Our target was a STAS domain-containing protein from Streptomyces, with this sequence: MTTSPDAEPHAASPSPGPRRTVRLALTGDLDHDTCGDLLRQVRLALREHEGAEELRLDCGELGAVDSMGLSTLLQIHREACRDGIGFRLDDIGPVLKRLLDLTGTYEHLHASQGPTTAADGQHP

We began from this 67-residue minibinder: SARELFRQVERAARRLIRRVRRRGGGSPRARIPVEALEDLLEFARARRGNPKALRAIAELFEEDLAQ

This is the structural model for those sequences.
């Protein structure tokens, strides 16, 4: 009566819950004085949330973004992509949106590495 | 003229990096701003064929230099 079918049942149990998302609110200016703190906060948050599938930065209270600030967003995006984590900016204000559009970084930052690809609202 | 725009980006980035290093006095905190600026320069290098993007990036660096 001993039918033990599986010797390695705990190897690949996918998480059945909703998508794991890490959210950080950006507040104040993003520049040479603050970029290091943001990078540290992002790295810590991702370490505290093992198995994160997406990182979302809320820009609703974000102040001015200069060349250093834009550079920092690119660096965070690159680190997330390296780890297979999706990246999104939420609540982008008009000044930042214009900067991202003009530099071509909006499309770059939202080129998902995950399964979500319906970014422009196309119907397929 | 995308080559000329990239040279403009590169020159502005180097000037800004020098200023950050000078003001930071070699401190480890100055390394993070320098690394960030180098990342934007590398992003621009990958877009050497895109004059709109290069112009916008050059203007961003130059505005920071004027501060």
């Amino acid at each position: 009566m001993t039918t033990s079918p599986d010797a390695e049942p705990h190897a690949a149990s996918p998480s059945p819950g909703p998508r794991r998302t890490v959210r950080l609110a950006l507040t104040g200016d993003l520049d040479h004085d603050t970029c290091g703190d943001l990078l540290r906060q992002v790295r810590l948050a991702l370490r505290e949330h093992e198995g994160a599938e997406e990182l979302r930065l809320d820009c609703g209270e974000l102040g001015a973004v200069d060349s250093m600030g834009l550079s920092t967003l690119l660096q965070i995006h690159r680190e997330a992509c390296r780890d297979g984590i999706g990246f999104r900016l939420d609540d982008i204000g008009p000044v930042l949106k214009r900067l991202l559009d003009l530099t071509g970084t909006y499309e770059h930052l939202h080129a998902s590495q995950g399964p979500t690809t319906a970014a422009d609202g196309q119907h397929p | 003229s995308a080559r000329e725009l990239f040279r403009q980006v590169e020159r502005a980035a180097r000037r800004l990096i020098r200023r950050v290093r000078r003001r930071g006095g070699g401190s480890p905190r100055a390394r993070i701003p320098v690394e960030a600026l180098e990342d934007l320069l590398e992003f621009a290098r990958a877009r050497r064929g895109n004059p709109k993007a290069l112009r916008a990036i050059a203007e961003l660096f130059e505005e920071d230099l004027a501060q």

Every structure and outcome here came from computation, and none was measured in an experiment.

## Design 1: P33->L

The first edit was P33->L, in the binder's second helix, where proline rested against target M68. What followed for predicted binding was no net effect, so we kept the starting design as the running best. Leucine still touched M68 and also reached target H32, but the extra contact brought no evident benefit.

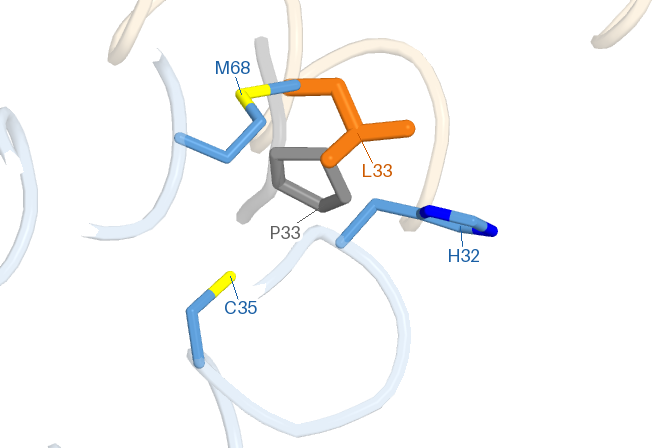
P33->L, with the old side chain in gray, the new one in orange, and target H32, C35 and M68 in blue. In every panel, a dashed line is a polar contact in that particular model; some don't hold up in repeat predictions, and the text doesn't count them.

## Design 2: D64->E

Next came D64->E, in the binder's third helix. The aspartate lay against target D66, a like charge, and against target S67, hydrogen-bonding to that serine's side chain and backbone. Predicted affinity after this edit was sharply reduced. The binder had no reliable placement on the target. Since the charge was unchanged, the extra methylene probably pushed the carboxylate out of hydrogen-bonding position.

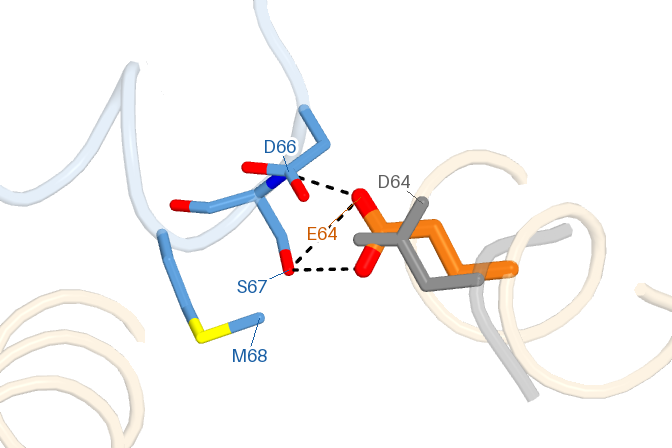
D64->E beside target D66, S67 and M68.

## Design 3: L60->Y

One turn earlier, L60->Y replaced a leucine nestled among target D66, S67, L70 and L99. The mutant's modelled binding was greatly diminished. No convincing complex emerged, perhaps because a rigid ring with a polar tip could not fit where the leucine had.

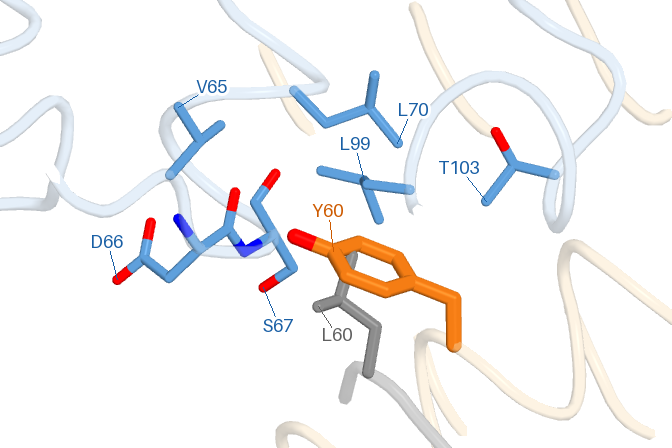
L60->Y among target V65, D66, S67, L70, L99 and T103.

## Design 4: A56->G

The binder was then changed by A56->G, removing a third-helix methyl group that sat against target L102 and T103. What followed was a predicted impairment of binding. The bound arrangement became uncertain. Glycine likely gave up a small nonpolar contact while making the helix more flexible.

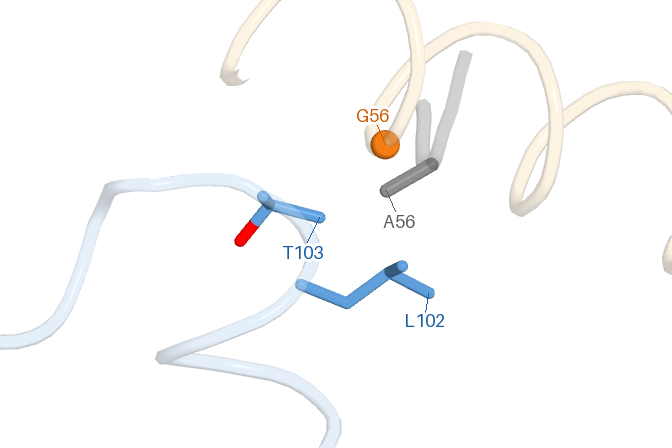
A56->G next to target L102 and T103.

## Design 5: R29->Q

With R29->Q we moved to the second helix, where arginine only grazed target D37. Computed affinity afterward was essentially unchanged, and the edit was not kept. Glutamine made no lasting contact, and binder A53 lost its contact with target T103. Apparently the attraction between the arginine and D37 had contributed little.

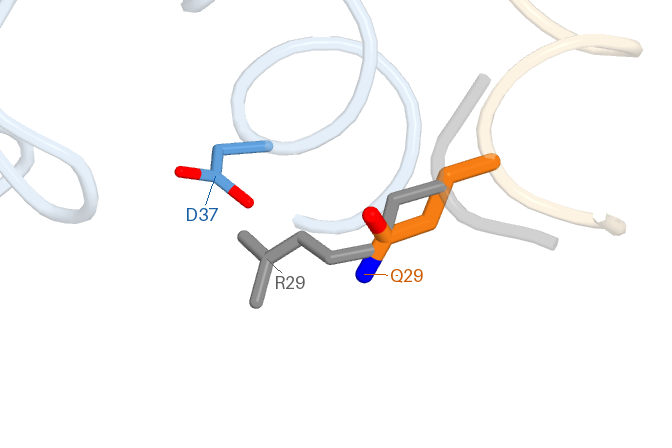
R29->Q near target D37.

## Design 6: A56->Y

A56->Y put an aromatic ring in place of the alanine facing target L102 and T103. In this mutant, predicted binding was diminished. Its contacts could not be assigned with confidence. With glycine and tyrosine both falling short, the position seemed to suit a small side chain that also supported the helix.

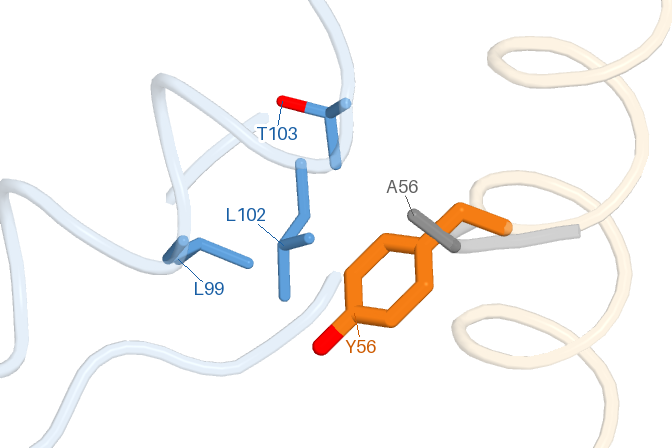
A56->Y with target L99, L102 and T103.

## Design 7: A53->I

Nearby in the third helix, A53->I enlarged an alanine that touched target T103. The predicted consequence was enhanced binding, and this design became the running best. Isoleucine kept the T103 contact and extended to target G104. A glycine leaves its backbone accessible, so the larger nonpolar group plausibly covered surface that alanine could not reach.

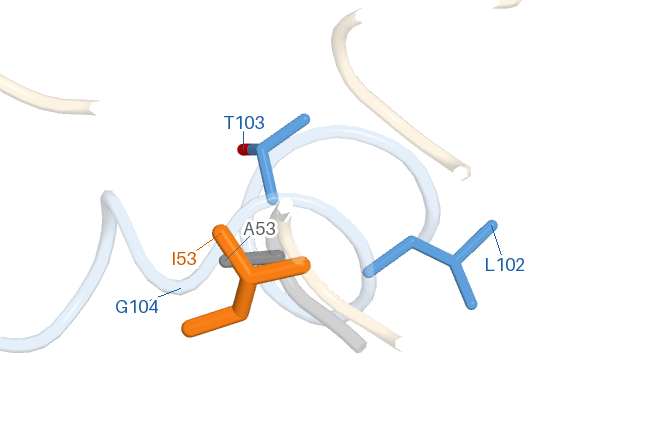
A53->I alongside target L102, T103 and G104.

## Design 8: D64->V

With I53 carried forward, D64->V replaced the aspartate that sat by target D66 and hydrogen-bonded to S67. Expected affinity after the edit was much reduced. No dependable binding mode remained. Valine removed the like charge, but its side chain could form no hydrogen bonds, and that loss likely outweighed any relief from repulsion.

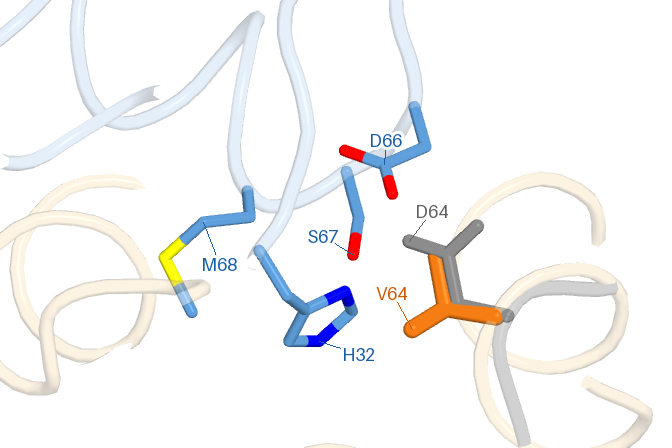
D64->V, laid onto the earlier design's pose, with target H32, D66, S67 and M68.

## Design 9: F43->Q

In the second helix, F43->Q exchanged a ring for an amide. In the running best, that ring lay across target G104, T105 and H108. The mutant was predicted to bind far more weakly. Its position on the target was unresolved, and we could infer that a flexible polar chain was a poor substitute for a broad hydrophobic face.

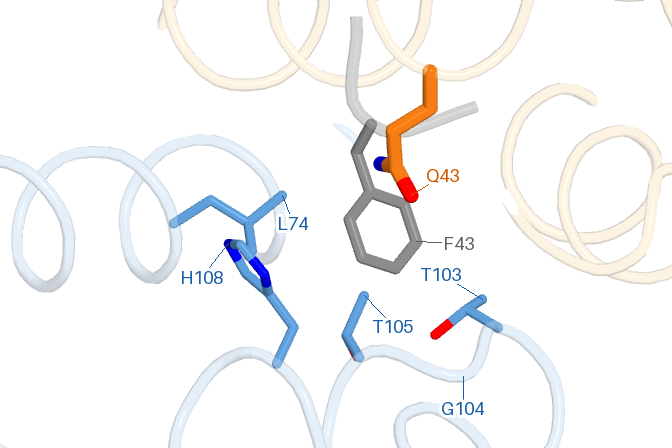
F43->Q, superimposed on the earlier design's pose, with target L74, T103, G104, T105 and H108.

## Design 10: F43->N

F43->N placed a shorter amide at the same spot, where phenylalanine met target G104, T105 and H108. What followed in the prediction was a severe impairment of binding. Again there was no trustworthy complex to inspect. Two amides of different lengths had fared alike, which pointed to the missing ring as the likely cause.

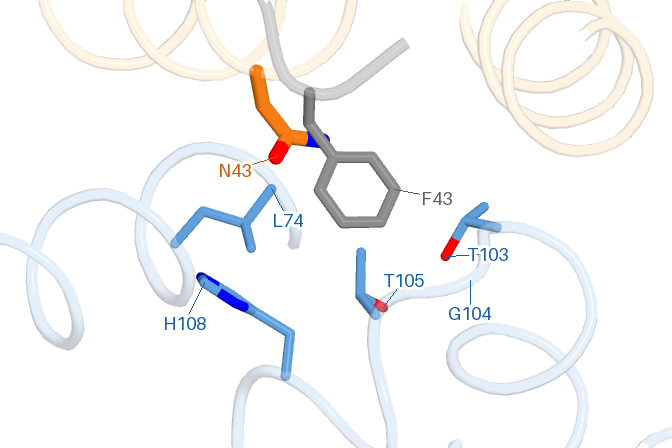
F43->N beside target L74, T103, G104, T105 and H108.

## Design 11: L60->S

L60->S brought a small polar residue to the leucine's place among target D66, S67, L70 and L99. Modelled affinity after this edit fell steeply. The binder found no well-defined seat, and serine presumably left the two target leucines poorly covered. Taken with the tyrosine result, this suggested that both shape and nonpolar character mattered here.

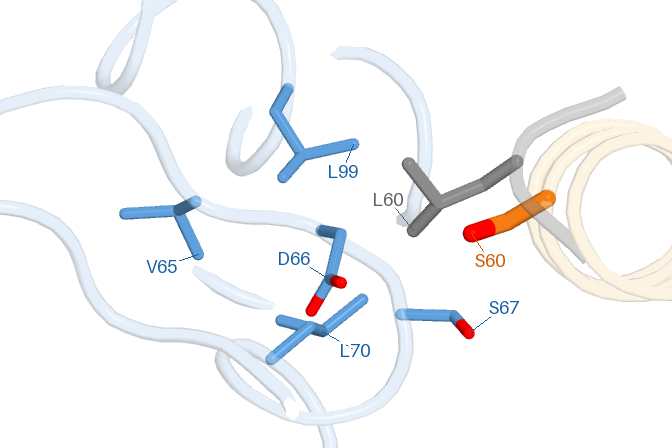
L60->S among target V65, D66, S67, L70 and L99.

## Design 12: L16->F

L16->F took us to the binder's first helix, where leucine just brushed target S67. The mutant's predicted binding was enhanced, and F16 joined I53 in the running best. Phenylalanine settled against target M68, while binder D64 stopped packing against S67 but kept its hydrogen bonds. Aromatic rings pair well with methionine, which may explain the gain.

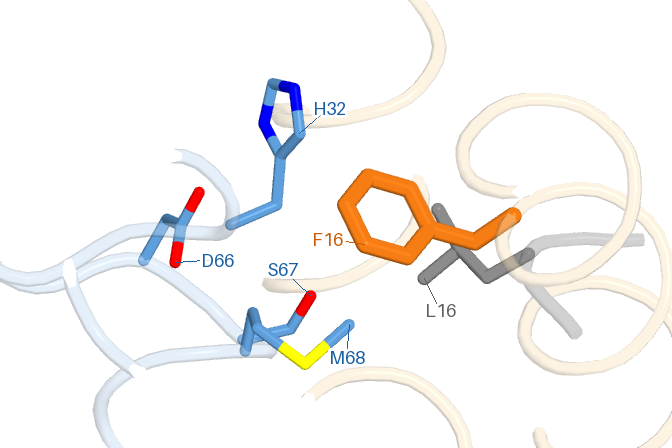
L16->F with target H32, D66, S67 and M68.

## Design 13: D64->S

On that background, D64->S swapped in a hydroxyl for the carboxylate that touched target D66 and hydrogen-bonded to S67. The computed result was a large impairment of binding. The new contacts were too uncertain to read. Serine can form hydrogen bonds, but like glutamate and valine, it probably could not reproduce aspartate's reach and geometry.

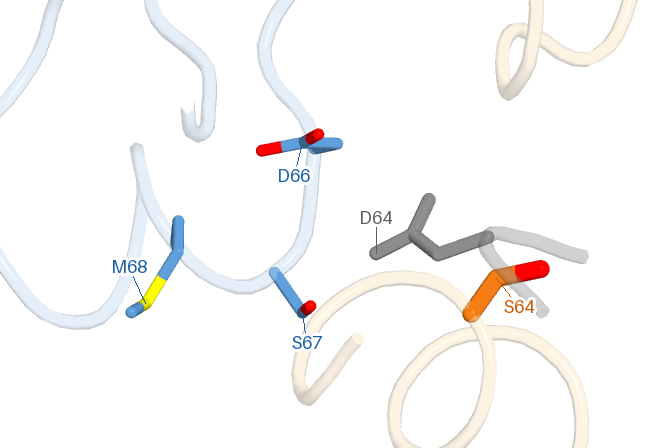
D64->S next to target D66, S67 and M68.

## Design 14: F61->L

F61->L trimmed a third-helix phenylalanine that leaned on target S67. Predicted affinity after the edit was improved, so L61 entered the running best. Leucine retained the S67 contact. Over in the second helix, binder I32 now met target G36, and binder E35 hydrogen-bonded to target Q75. The smaller side chain may have let the binder settle differently, since the local contact alone did not explain the gain.

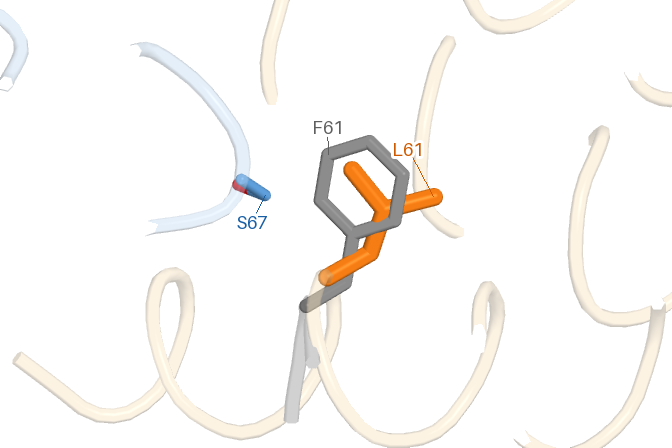
F61->L beside target S67.

## Design 15: P51->E

P51->E altered a third-helix proline that had no consistent contact with the target. For this mutant, expected binding was greatly diminished. The complex could not be placed reliably, and the contacts offered no explanation. Proline might have helped shape the binder's own fold, but that remained a guess.

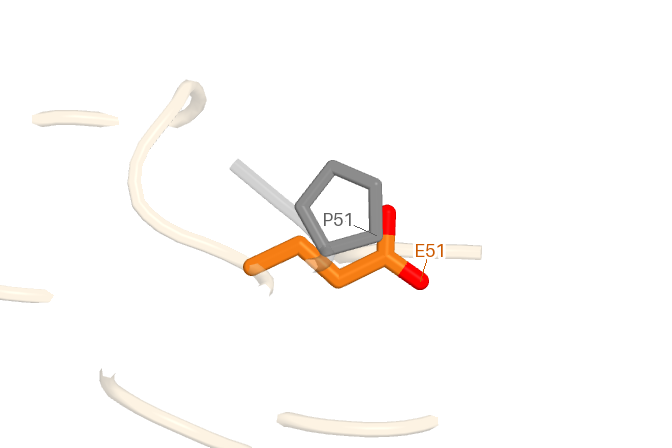
P51->E, laid onto the earlier design's pose, with no target residue close enough to draw.

## Design 16: L40->Y

The binder was next changed by L40->Y, at a second-helix leucine that by now rested on target S71 and L74. What followed was a heavy loss of predicted binding. No credible bound arrangement appeared. As at binder position 60, tyrosine was probably too bulky or too polar for a closely packed spot.

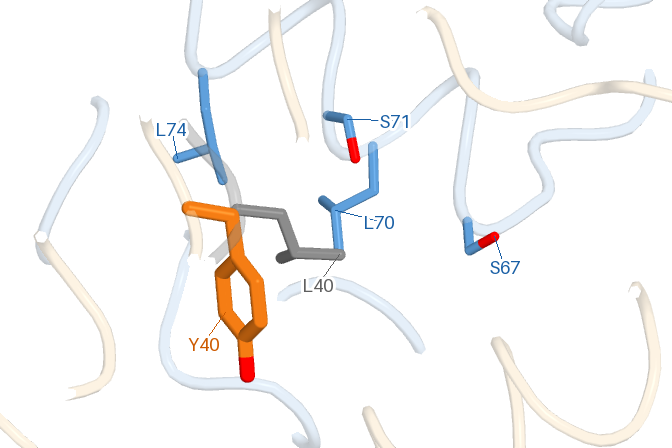
L40->Y, superimposed on the earlier design's pose, with target S67, L70, S71 and L74.

## Design 17: P28->E

P28->E replaced a second-helix proline that made no sustained contact with the target. Computed affinity after this edit was about the same, and the running best stood. Glutamate did not engage the target either. This site apparently tolerated the very substitution that position 51 had not, so a lack of contacts was by itself a poor guide to what could be changed.

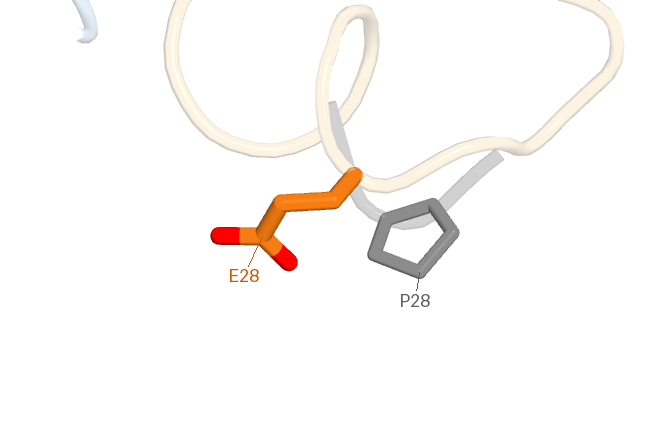
P28->E, with no target residue near enough to be shown.

## What the predictions favored

The overall best was design 14, which carried A53->I, L16->F and F61->L. It had a confidently modelled interface and was predicted to bind far better than the starting design.

Here was its sequence: SARELFRQVERAARRFIRRVRRRGGGSPRARIPVEALEDLLEFARARRGNPKILRAIAELLEEDLAQ

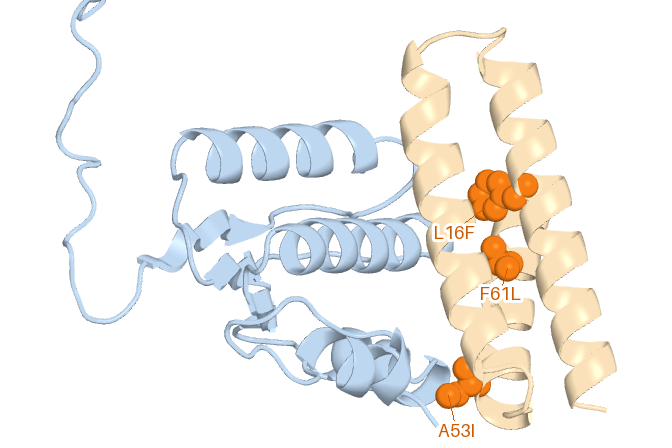
The whole final complex, with the target in pale blue, the binder in pale orange, and side chains that differ from the start as orange spheres.

So what did this target want? The predictions favored a closely fitted nonpolar core on the binder's second and third helices: L40 against target S71 and L74, aromatic F43 against L74, T105 and H108, and L60 reaching L70 and L99. Beside that core, they favored aspartate at binder position 64, hydrogen-bonded to target S67 despite the neighboring negative charge.

Around the core, the preferred size depended on the site. Binder position 56 did best with alanine against target L102 and T103, while position 53 benefited from isoleucine reaching G104. Position 16 preferred a ring against target M68, and position 61 preferred leucine to a ring against S67. The final model also included a salt bridge from binder D39 to target R78, and hydrogen bonds from binder E35 to target Q75 and binder R47 to target H108, though no edit tested those residues.

The predictions argued against tyrosine at binder positions 40, 56 and 60, glycine at 56, and smaller polar residues at 43 and 60. They also argued against glutamate in place of P51, and against every replacement tried for D64, even one that kept its charge.